# Antibody contacts on a Bacteroidota ribonuclease P protein

The surface this antibody Fv covers on the Bacteroidota ribonuclease P protein component centres on a strand of aromatic and aliphatic residues ending in a glutamate. Neighbouring strands, asparagine-bearing loops and parts of helices surround it.

Target sequence: MRETLPKSEILRSKNTIDLLFKSGTALEEKPIKLLYLLFENTTGIEVGFTVPKKCFKKAHQRNLLRRRMKESFRKNKKHILPHLLSKNIQLKIFFIYTSSQTTDYKTIEHKIIVLLQRLIKVV

Starting Fv: VH: QVQLQQSDAELVKPGASVKISCKASGYDFTIFGTHWAKQKPEQGLEWIGYINLAIGQIKYNEKFKGKATLTADKSSSTAYMQLNSLTSEDSAVYFCKRSLGDHWGQGTTLTVSS VL: DIQMTQSPASLSVSVGETVTITCRASENIKDKLAWYQQKQGKSPQLLVYAADNLEDGVPSRFSGSGSGTQYSLKINSLQSEDFGSYYCQHNGNFPYTFGGGTRLEIK

The predicted pose of the binder on its target:
């Protein structure tokens, strides 16, 4: 399983991002919230990451946390992708940092792993 | 847990329309779509179509376009299938099914009798 | 559209025997095939998804196999509760299509 995050896995559609925030289902493992939408008859995953300005005013702090979430997902997507393929489904997801305090990489990775495990159980 | 409760059996005259309901509980109706299938005793199962309002997707088997119309109501967590211009060929058991997993309604028997 | 040819249409067997039901797809369906069991008067129940993955709670005497256009459901050591109808379904892309069914009867 590749540990890269290719362009095809990066969520870019403004309409899909808007739909995720309006209609997406939420799972939460503080300090991280996951929104998702499920599609049939295609497979794979598209992912986005955000750290709201209201949580951190300095861009370098937001970029650090965004990169930690992105790296955590890149390393751990192998745990969900075979499940999506066998079920013939696609997920479009967005990770949102929801705390005003920084969190180390190991904690972020653990929370993302748990969120991915919870996703597997519901889809 | 996950349940799909379909409306009661219908006895209708040719040329009429009927609307079969499929009420969902135990899951987020907006995440998962709903499939519909027809079963005649001698002809097995046929897939009719699929609706998922969260992603704006409605798909039909070409055989059922114009015959079946799929809708859904998010507030009541209910999917609907309307069948129009009924003939004796429409007499069957109709099932709804949640997308993914093994979650079926109990079936709705439609009898079209002249 | 993908057509599914299922055989046999019916089969009479005794408890304890081994049964194999087959489905042939009109084109390569890349293992996007499910097997369902249906008891009289009930809705279908999933046995196997993605050709060879046993659904949770299904007894291990059931197994799916095959690839490409040829798929099989095998029931080892048939039990009395296994009598009923069996259907394969292609579900890789719309429209989904079912096989014609196999009625499994006690001899």
């Amino acid at each position: 399983m590749r540990e890269t995050l290719p362009k095809s896995e990066i969520l870019r559609s403004k309409n899909t991002i808007d739909l995720l925030f309006k209609s997406g289902t939420a799972l939460e493992e503080k300090p991280i919230k996951l929104l998702y939408l499920l599609f049939e008859n295609t497979t794979g995953i598209e992912v986005g990451f955000t750290v709201p300005k209201k949580c951190f005013k300095k861009a370098h702090q937001r970029n650090l946390l965004r990169r930690r979430m992105k790296e955590s997902f890149r390393k751990n997507k192998k745990h969900i992708l075979p499940h999506l393929l066998s079920k013939n489904i696609q997920l479009k997801i967005f990770f949102i940092y929801t705390s005003s305090q920084t969190t180390d990489y190991k904690t972020i990775e653990h929370k993302i792993i748990v969120l991915l495990q919870r996703l597997i159980k519901v889809v | 847990q996950v349940q799909l409760q379909q409306s009661d059996a219908e006895l209708v005259k040719p040329g009429a329309s009927v609307k079969i309901s499929c009420k969902a509980s135990g899951y987020d109706f907006t995440i998962f779509g709903t499939h519909w299938a027809k079963q005649k005793p001698e002809q097995g199962l046929e897939w009719i179509g699929y609706i998922n309002l969260a992603i704006g997707q409605i798909k039909y088997n070409e055989k059922f376009k114009g015959k079946a119309t799929l809708t859904a109501d998010k507030s009541s967590s209910t999917a609907y299938m309307q069948l129009n211009s009924l003939t004796s060929e429409d007499s069957a058991v109709y099932f709804c099914k949640r997308s993914l997993g093994d979650h079926w309604g109990q079936g709705t028997t439609l009898t079209v009798s002249s | 559209d993908i057509q599914m040819t299922q055989s046999p249409a019916s089969l009479s067997v005794s408890v304890g025997e081994t049964v194999t039901i087959t489905c042939r797809a009109s084109e390569n369906i890349k293992d996007k095939l499910a097997w369902y069991q249906q008891k009289q008067g009930k809705s279908p129940q999933l046995l196997v998804y993605a050709a060879d993955n046993l659904e949770d709670g299904v007894p291990s005497r059931f197994s799916g196999s095959g690839s490409g256009t040829q798929y099989s459901l095998k029931i080892n050591s048939l039990q009395s509760e296994d009598f009923g109808s069996y259907y394969c379904q292609h579900n890789g892309n719309f429209p989904y299509t079912f096989g014609g069914g196999t009625r499994l009867e006690i001899k």

All structures and binding outcomes here are computed predictions, with no measured affinities behind them. Numbering is sequential along each chain and follows no antibody scheme. Binder residues are labelled heavy or light, and unlabelled residues belong to the target. Each design is made from the parent, the best design so far.

At the start, the heavy chain lies along the strand from Y36 to E40, while the light chain meets N41 and the stretch from L85 to N88.

## The asparagine loops and the central strand

The first design pairs light N91D with light N93K in CDR-L3. Light N91 only grazes N41 and N88, and the backbone of light N93 hydrogen bonds to N41. Introduced into this binder, the pair is a predicted improvement for binding, and it becomes the parent.

Light D91 hydrogen bonds to N41 and N88 through its backbone and to N88 through its side chain, while light K93 hardly reaches N41. Nearby bonds rearrange, with light K32 trading the L85 backbone for N88. A carboxylate plausibly suits the N88 amide, although this design cannot separate the swaps.

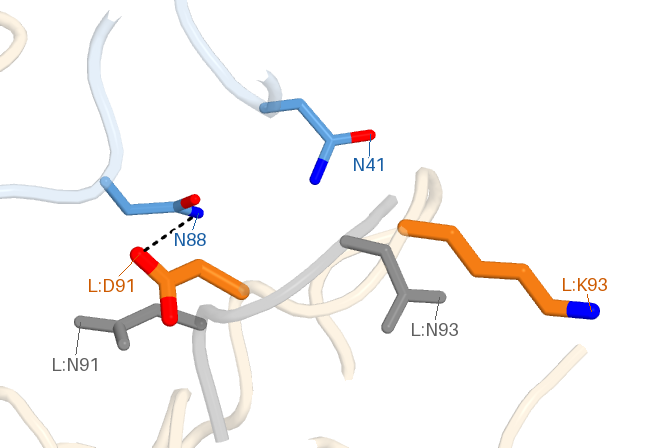
Light N91D and light N93K beside N41 and N88, with old side chains gray, new ones orange and target residues blue. In every panel, a dashed line is a polar contact in that particular model; the text follows the consensus of the predictions, so the two can differ.

Heavy N52D changes a CDR-H2 residue that brushes L38. Against the target, this form is predicted to perform far worse than the parent. No reliable pose emerges, so its contacts are unknown. Aspartate gives up the amide's hydrogen-bond donor and brings charge near a nonpolar stretch of strand, and either could be costly.

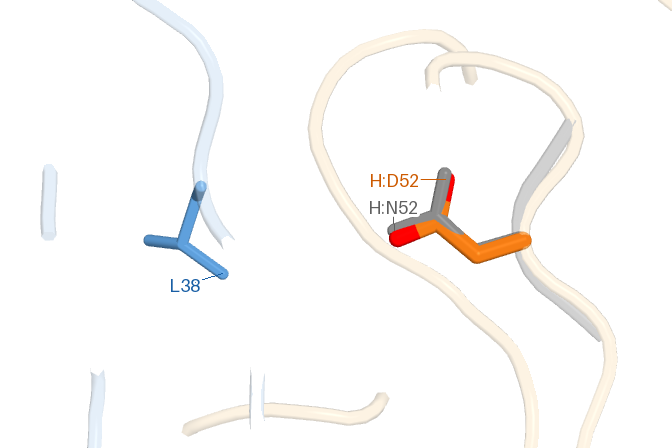
Heavy N52D next to L38.

Light K32D reverses the charge of a CDR-L1 residue that lies against N88 and hydrogen bonds to it. With this swap engineered in, the target is expected to find the binder a far looser partner. The Fv cannot be placed with confidence. Aspartate may be too short to replace lysine, and it may repel light D91, which also engages N88.

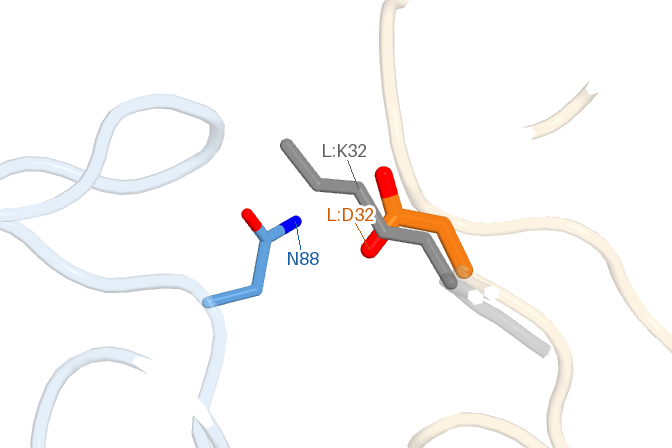
Light K32D near N88, with the variant laid onto the parent's pose.

Heavy Y50F and light F94R alter the rings resting on E40 and N41, respectively. With the binder modified through these swaps, its computed affinity falls. Both new side chains keep only glancing contact. Losing the tyrosine hydroxyl near the glutamate, losing the ring over N41, or both could be responsible.

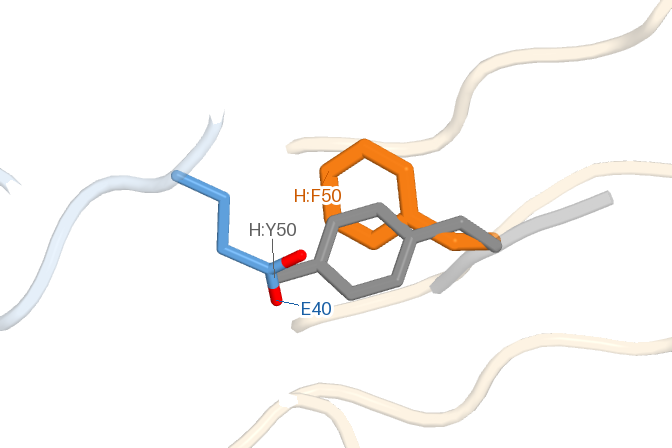
Heavy Y50F beside E40.

## The flanks and the patch around L38

Heavy D28E lengthens a residue hydrogen bonded to T25, while light Y49G removes a framework ring lying on S86 and K87. Together they are a predicted setback for binding. Heavy E28 only skims T25, light G49 has no stable contact, and the backbones of light D91 and light G92 lose their bonds to N41. The missing ring is a plausible cause, but its effect is not isolated.

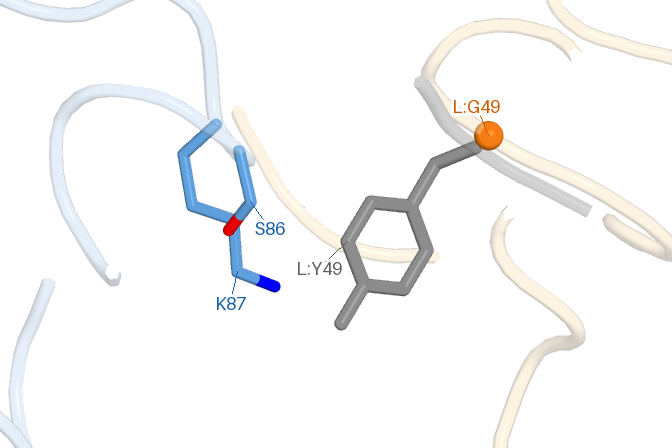
Light Y49G opposite S86 and K87.

Heavy F32Q replaces a ring packed against L38, and heavy A54F enlarges a residue at the fringe of L19, S23 and L37. This form is modelled as performing far worse than the parent. It has no dependable pose. Glutamine may forfeit nonpolar packing, or the new phenylalanine may not fit where alanine does.

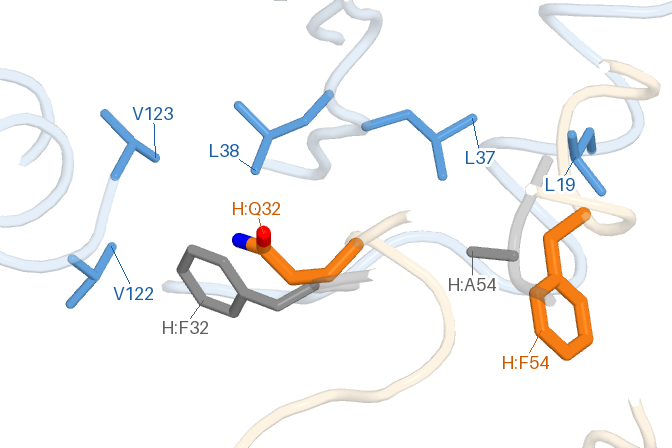
Heavy A54F and heavy F32Q among L19, L37, L38, V122 and V123.

Heavy F32Y adds a hydroxyl to the ring on L38, and light K32L replaces the lysine bonded to N88. The target is predicted to find this design a much looser partner. Again the bound arrangement is uncertain. A hydroxyl may be unwelcome among nonpolar side chains, and leucine's side chain cannot hydrogen bond to N88.

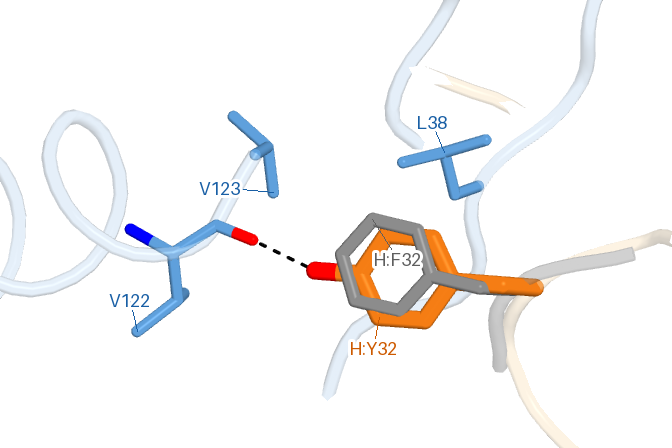
Heavy F32Y near L38, V122 and V123.

## E40, N41 and the T25 edge

Light F94W enlarges the CDR-L3 ring that sits on N41. Through this swap the binder's predicted affinity rises, and the design becomes the parent. Light W94 spans E40 and N41, and light Y96 gains a hydrogen bond to E40, while heavy S99 stops packing there. The broader ring may improve the local fit, though that does not establish that the added contacts are needed.

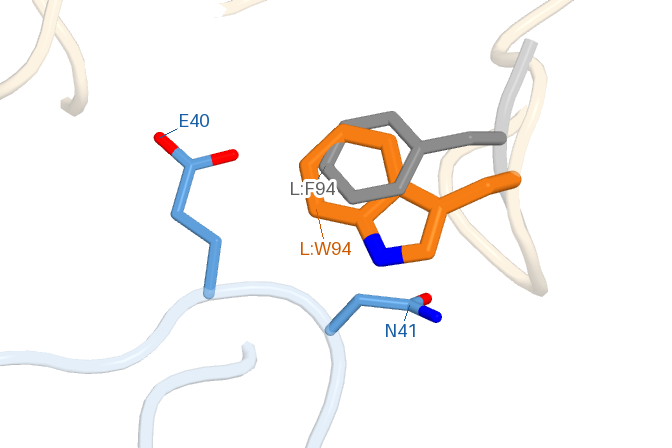
Light F94W beside E40 and N41.

Heavy Y50H puts a smaller polar ring in place of the tyrosine against E40. In this binder it is a computed setback. Heavy H50 hydrogen bonds to E40, but light W94 loses its packing there, and heavy D28 and heavy I31 lose contacts with T25 and G24, respectively. Tyrosine's combination of size and hydroxyl probably fits better than histidine, even with the new bond.

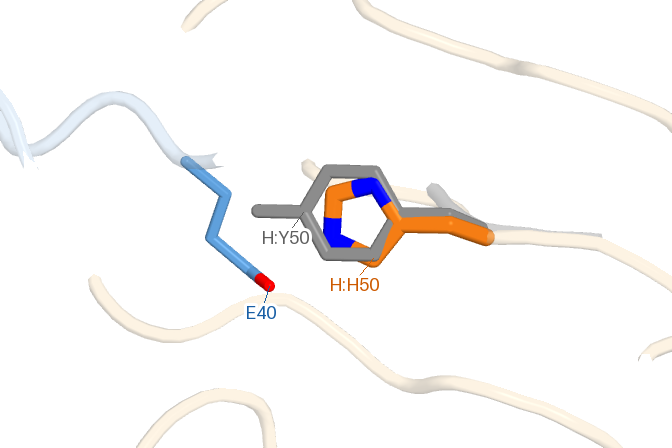
Heavy Y50H next to E40.

Heavy D28Y replaces the aspartate bonded to T25, and light A50S adds a hydroxyl to the residue touching S86. Against the target, this form is expected to perform worse than the parent. Heavy Y28 rests on T25, and light S50 hydrogen bonds to the S86 backbone. These reasonable-looking contacts do not explain the loss.

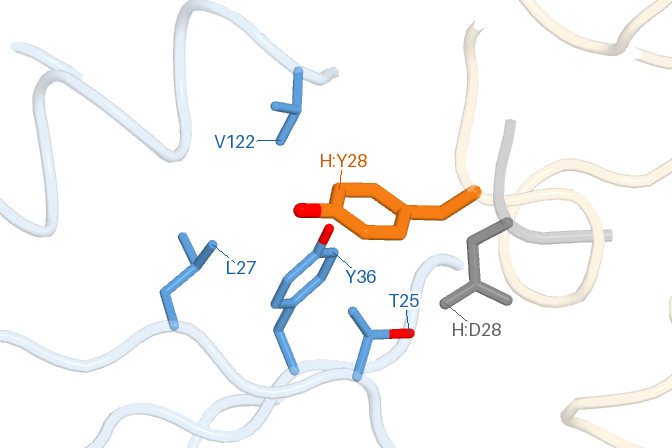
Heavy D28Y with T25, L27, Y36 and V122.

Light W94L exchanges the ring over E40 and N41 for a branched aliphatic group. The target is predicted to find it an essentially unchanged partner, and the parent keeps tryptophan. Light L94 only grazes N41, the light Y96 bond to E40 disappears, and heavy S99 packs against E40 again. That repacking may compensate, but contacts alone do not explain why leucine matches tryptophan when phenylalanine does not.

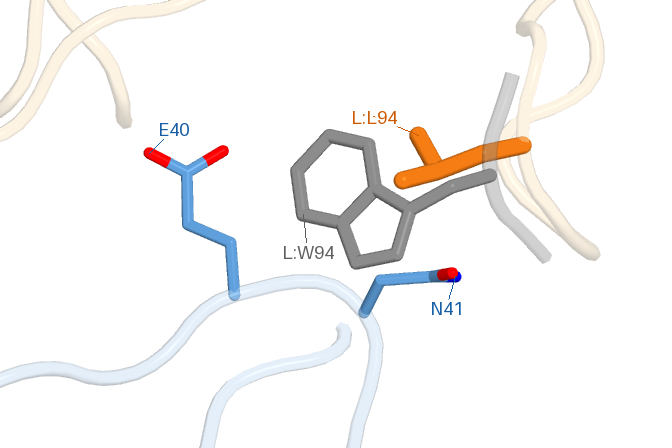
Light W94L beside E40 and N41.

Heavy I31T changes a CDR-H1 residue lying against G24, T25 and Y36. With this modification computed affinity rises, and the swap is carried forward. Heavy T31 still packs against T25 and Y36 and now hydrogen bonds to T25, while heavy D28 gives up its own bond there. Threonine likely suits this partly polar edge because it keeps a branched shape and adds a hydroxyl.

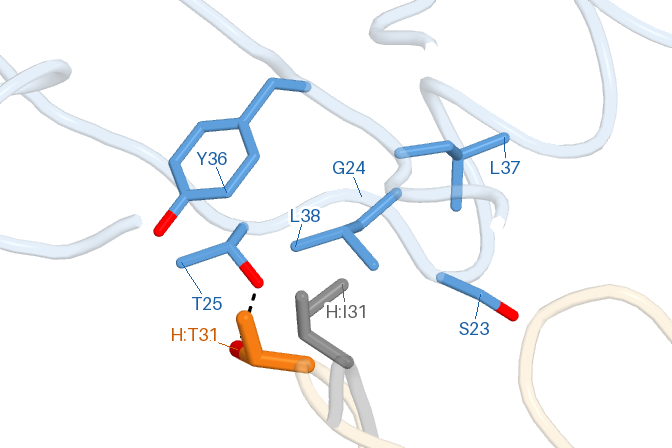
Heavy I31T among S23, G24, T25, Y36, L37 and L38.

## The hydrophobic patches and the polar rim

Heavy F32W enlarges the ring on L38. Introduced into the parent, it is a predicted setback for binding. Heavy W32 keeps L38 and reaches V122 and V123, but heavy L100 loses V123. The larger ring appears to compete with CDR-H3 for the same surface.

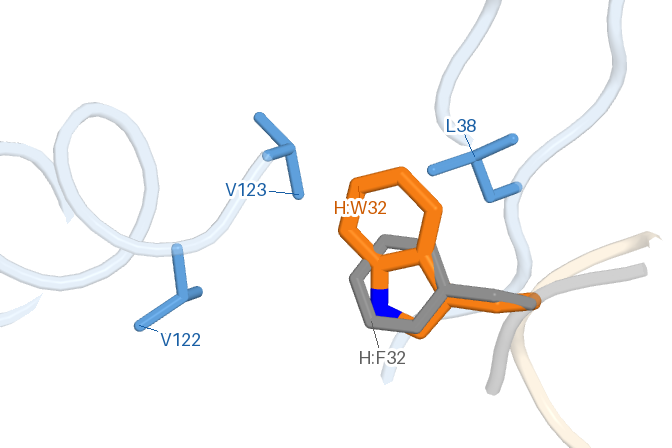
Heavy F32W with L38, V122 and V123.

Heavy D28E is now paired with light N53L, at positions that only brush T25 and S86, respectively. This form is modelled as performing better than the parent and replaces it. Both new residues remain marginal contacts, while heavy N52 gains a hydrogen bond to the L38 backbone. The benefit may be an indirect shift in how the Fv sits, and neither swap can be credited alone.

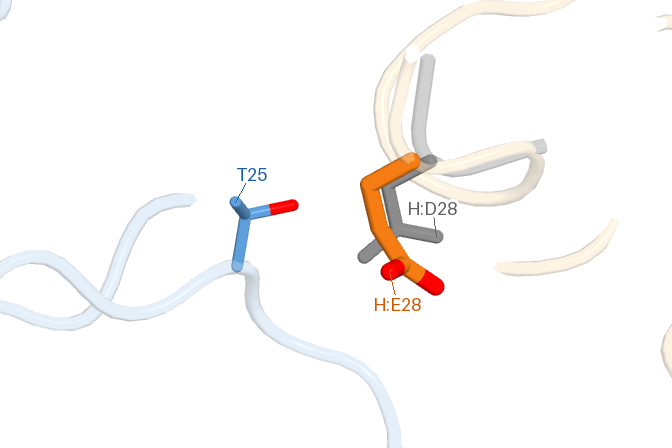
Heavy D28E near T25.

Light K93N restores the starting residue at a position whose backbone currently bonds to N41. The target is expected to find the binder about as tight a partner as before, so lysine stays. Light N93 makes only faint contact with N41, and the heavy N52 bond to L38 is lost. The tolerance hints that light D91 matters more in the first design, although the background has since changed.

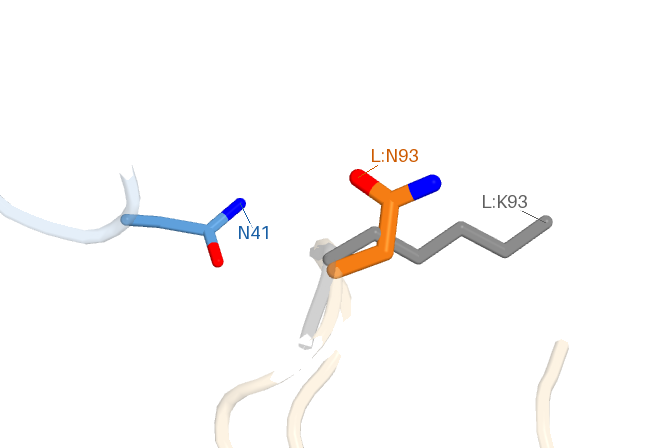
Light K93N beside N41.

Light K32H and light W94F replace the lysine resting on N88 and the tryptophan covering E40 and N41. Through these swaps, predicted affinity falls. Light H32 still meets N88, but light F94 reaches only N41. Light D91 loses its side-chain bond and packing with N88, and heavy N52 its bond to L38, although CDR-L3 gains backbone bonds to N41. A poorer fit at N88 may add to the disadvantage phenylalanine has already shown.

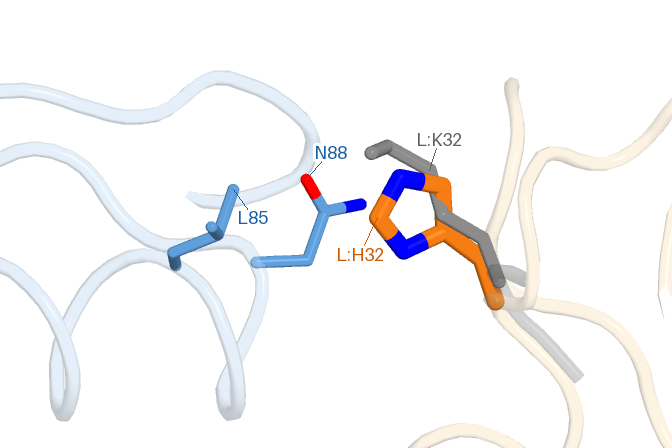
Light K32H near L85 and N88.

Heavy I55M and light W94M put methionines in place of the isoleucine on L37 and F39 and the tryptophan on E40 and N41. Together they are a large predicted setback. Heavy M55 keeps those neighbours and adds L19, light M94 scarcely touches N41, and the heavy N52 bond to L38 goes. Flexible side chains may cost more to hold in place, but the contacts do not account for the size of the drop.

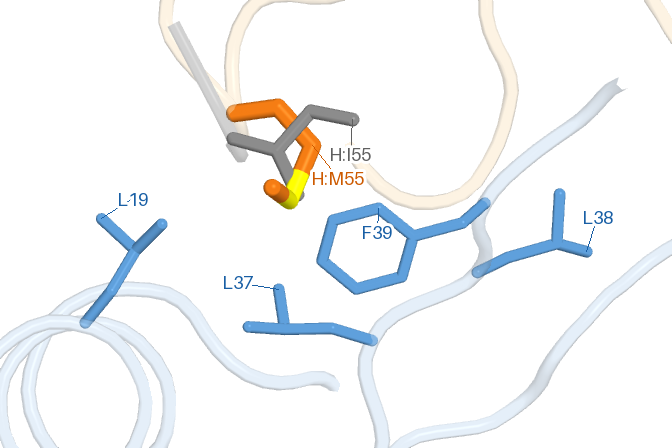
Heavy I55M among L19, L37, L38 and F39.

## The whole interface

The best design carries heavy D28E and heavy I31T with light N53L, light N91D, light N93K and light F94W. It is predicted to bind far better than the starting Fv, and its interface is modelled with confidence.

Final Fv: VH: QVQLQQSDAELVKPGASVKISCKASGYEFTTFGTHWAKQKPEQGLEWIGYINLAIGQIKYNEKFKGKATLTADKSSSTAYMQLNSLTSEDSAVYFCKRSLGDHWGQGTTLTVSS VL: DIQMTQSPASLSVSVGETVTITCRASENIKDKLAWYQQKQGKSPQLLVYAADLLEDGVPSRFSGSGSGTQYSLKINSLQSEDFGSYYCQHDGKWPYTFGGGTRLEIK

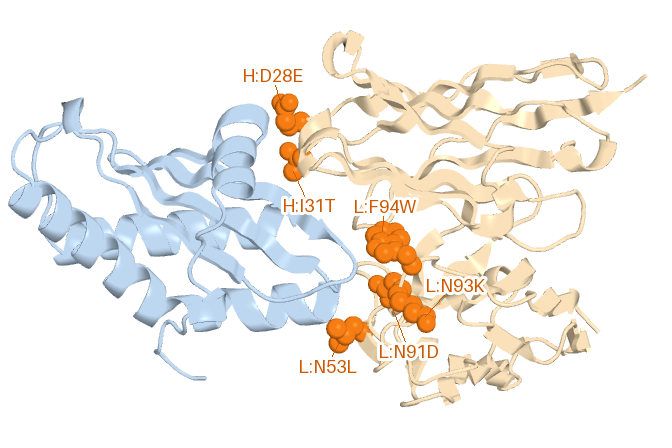
The final complex, with the target pale blue, the binder pale orange and side chains that differ from the start as orange spheres.

Along the central strand and its nonpolar neighbours, the predictions favor hydrophobic side chains of moderate size: heavy F32 on L38, heavy I55 on L37 and F39, and the unvaried heavy L100 on L38, I89 and V123. They also favor a neutral amide at heavy N52 facing the L38 backbone and a small branched hydroxyl residue at heavy T31 facing T25.

On the polar side, the favored arrangement has heavy Y50 against E40, with hydrogen bonds from heavy H35, heavy S99 and light Y96, none of which is varied. Light D91 and light K32 hold N88, while light Y49 and light A50 cover the S86 region. Light position 94 does about equally well with tryptophan or leucine, and light position 93 with lysine or asparagine. Heavy E28 and light L53 are supported only as a pair.

The predictions argue most clearly against aspartate at heavy 52 or light 32, and also against tryptophan at heavy 32 and histidine at heavy 50. Paired swaps add weaker warnings against polar groups at heavy 32, bulk at heavy 54, removing the light Y49 ring, and methionines at heavy 55 and light 94. An added contact is not enough on this surface, so each swap should also be judged by what its neighbours lose.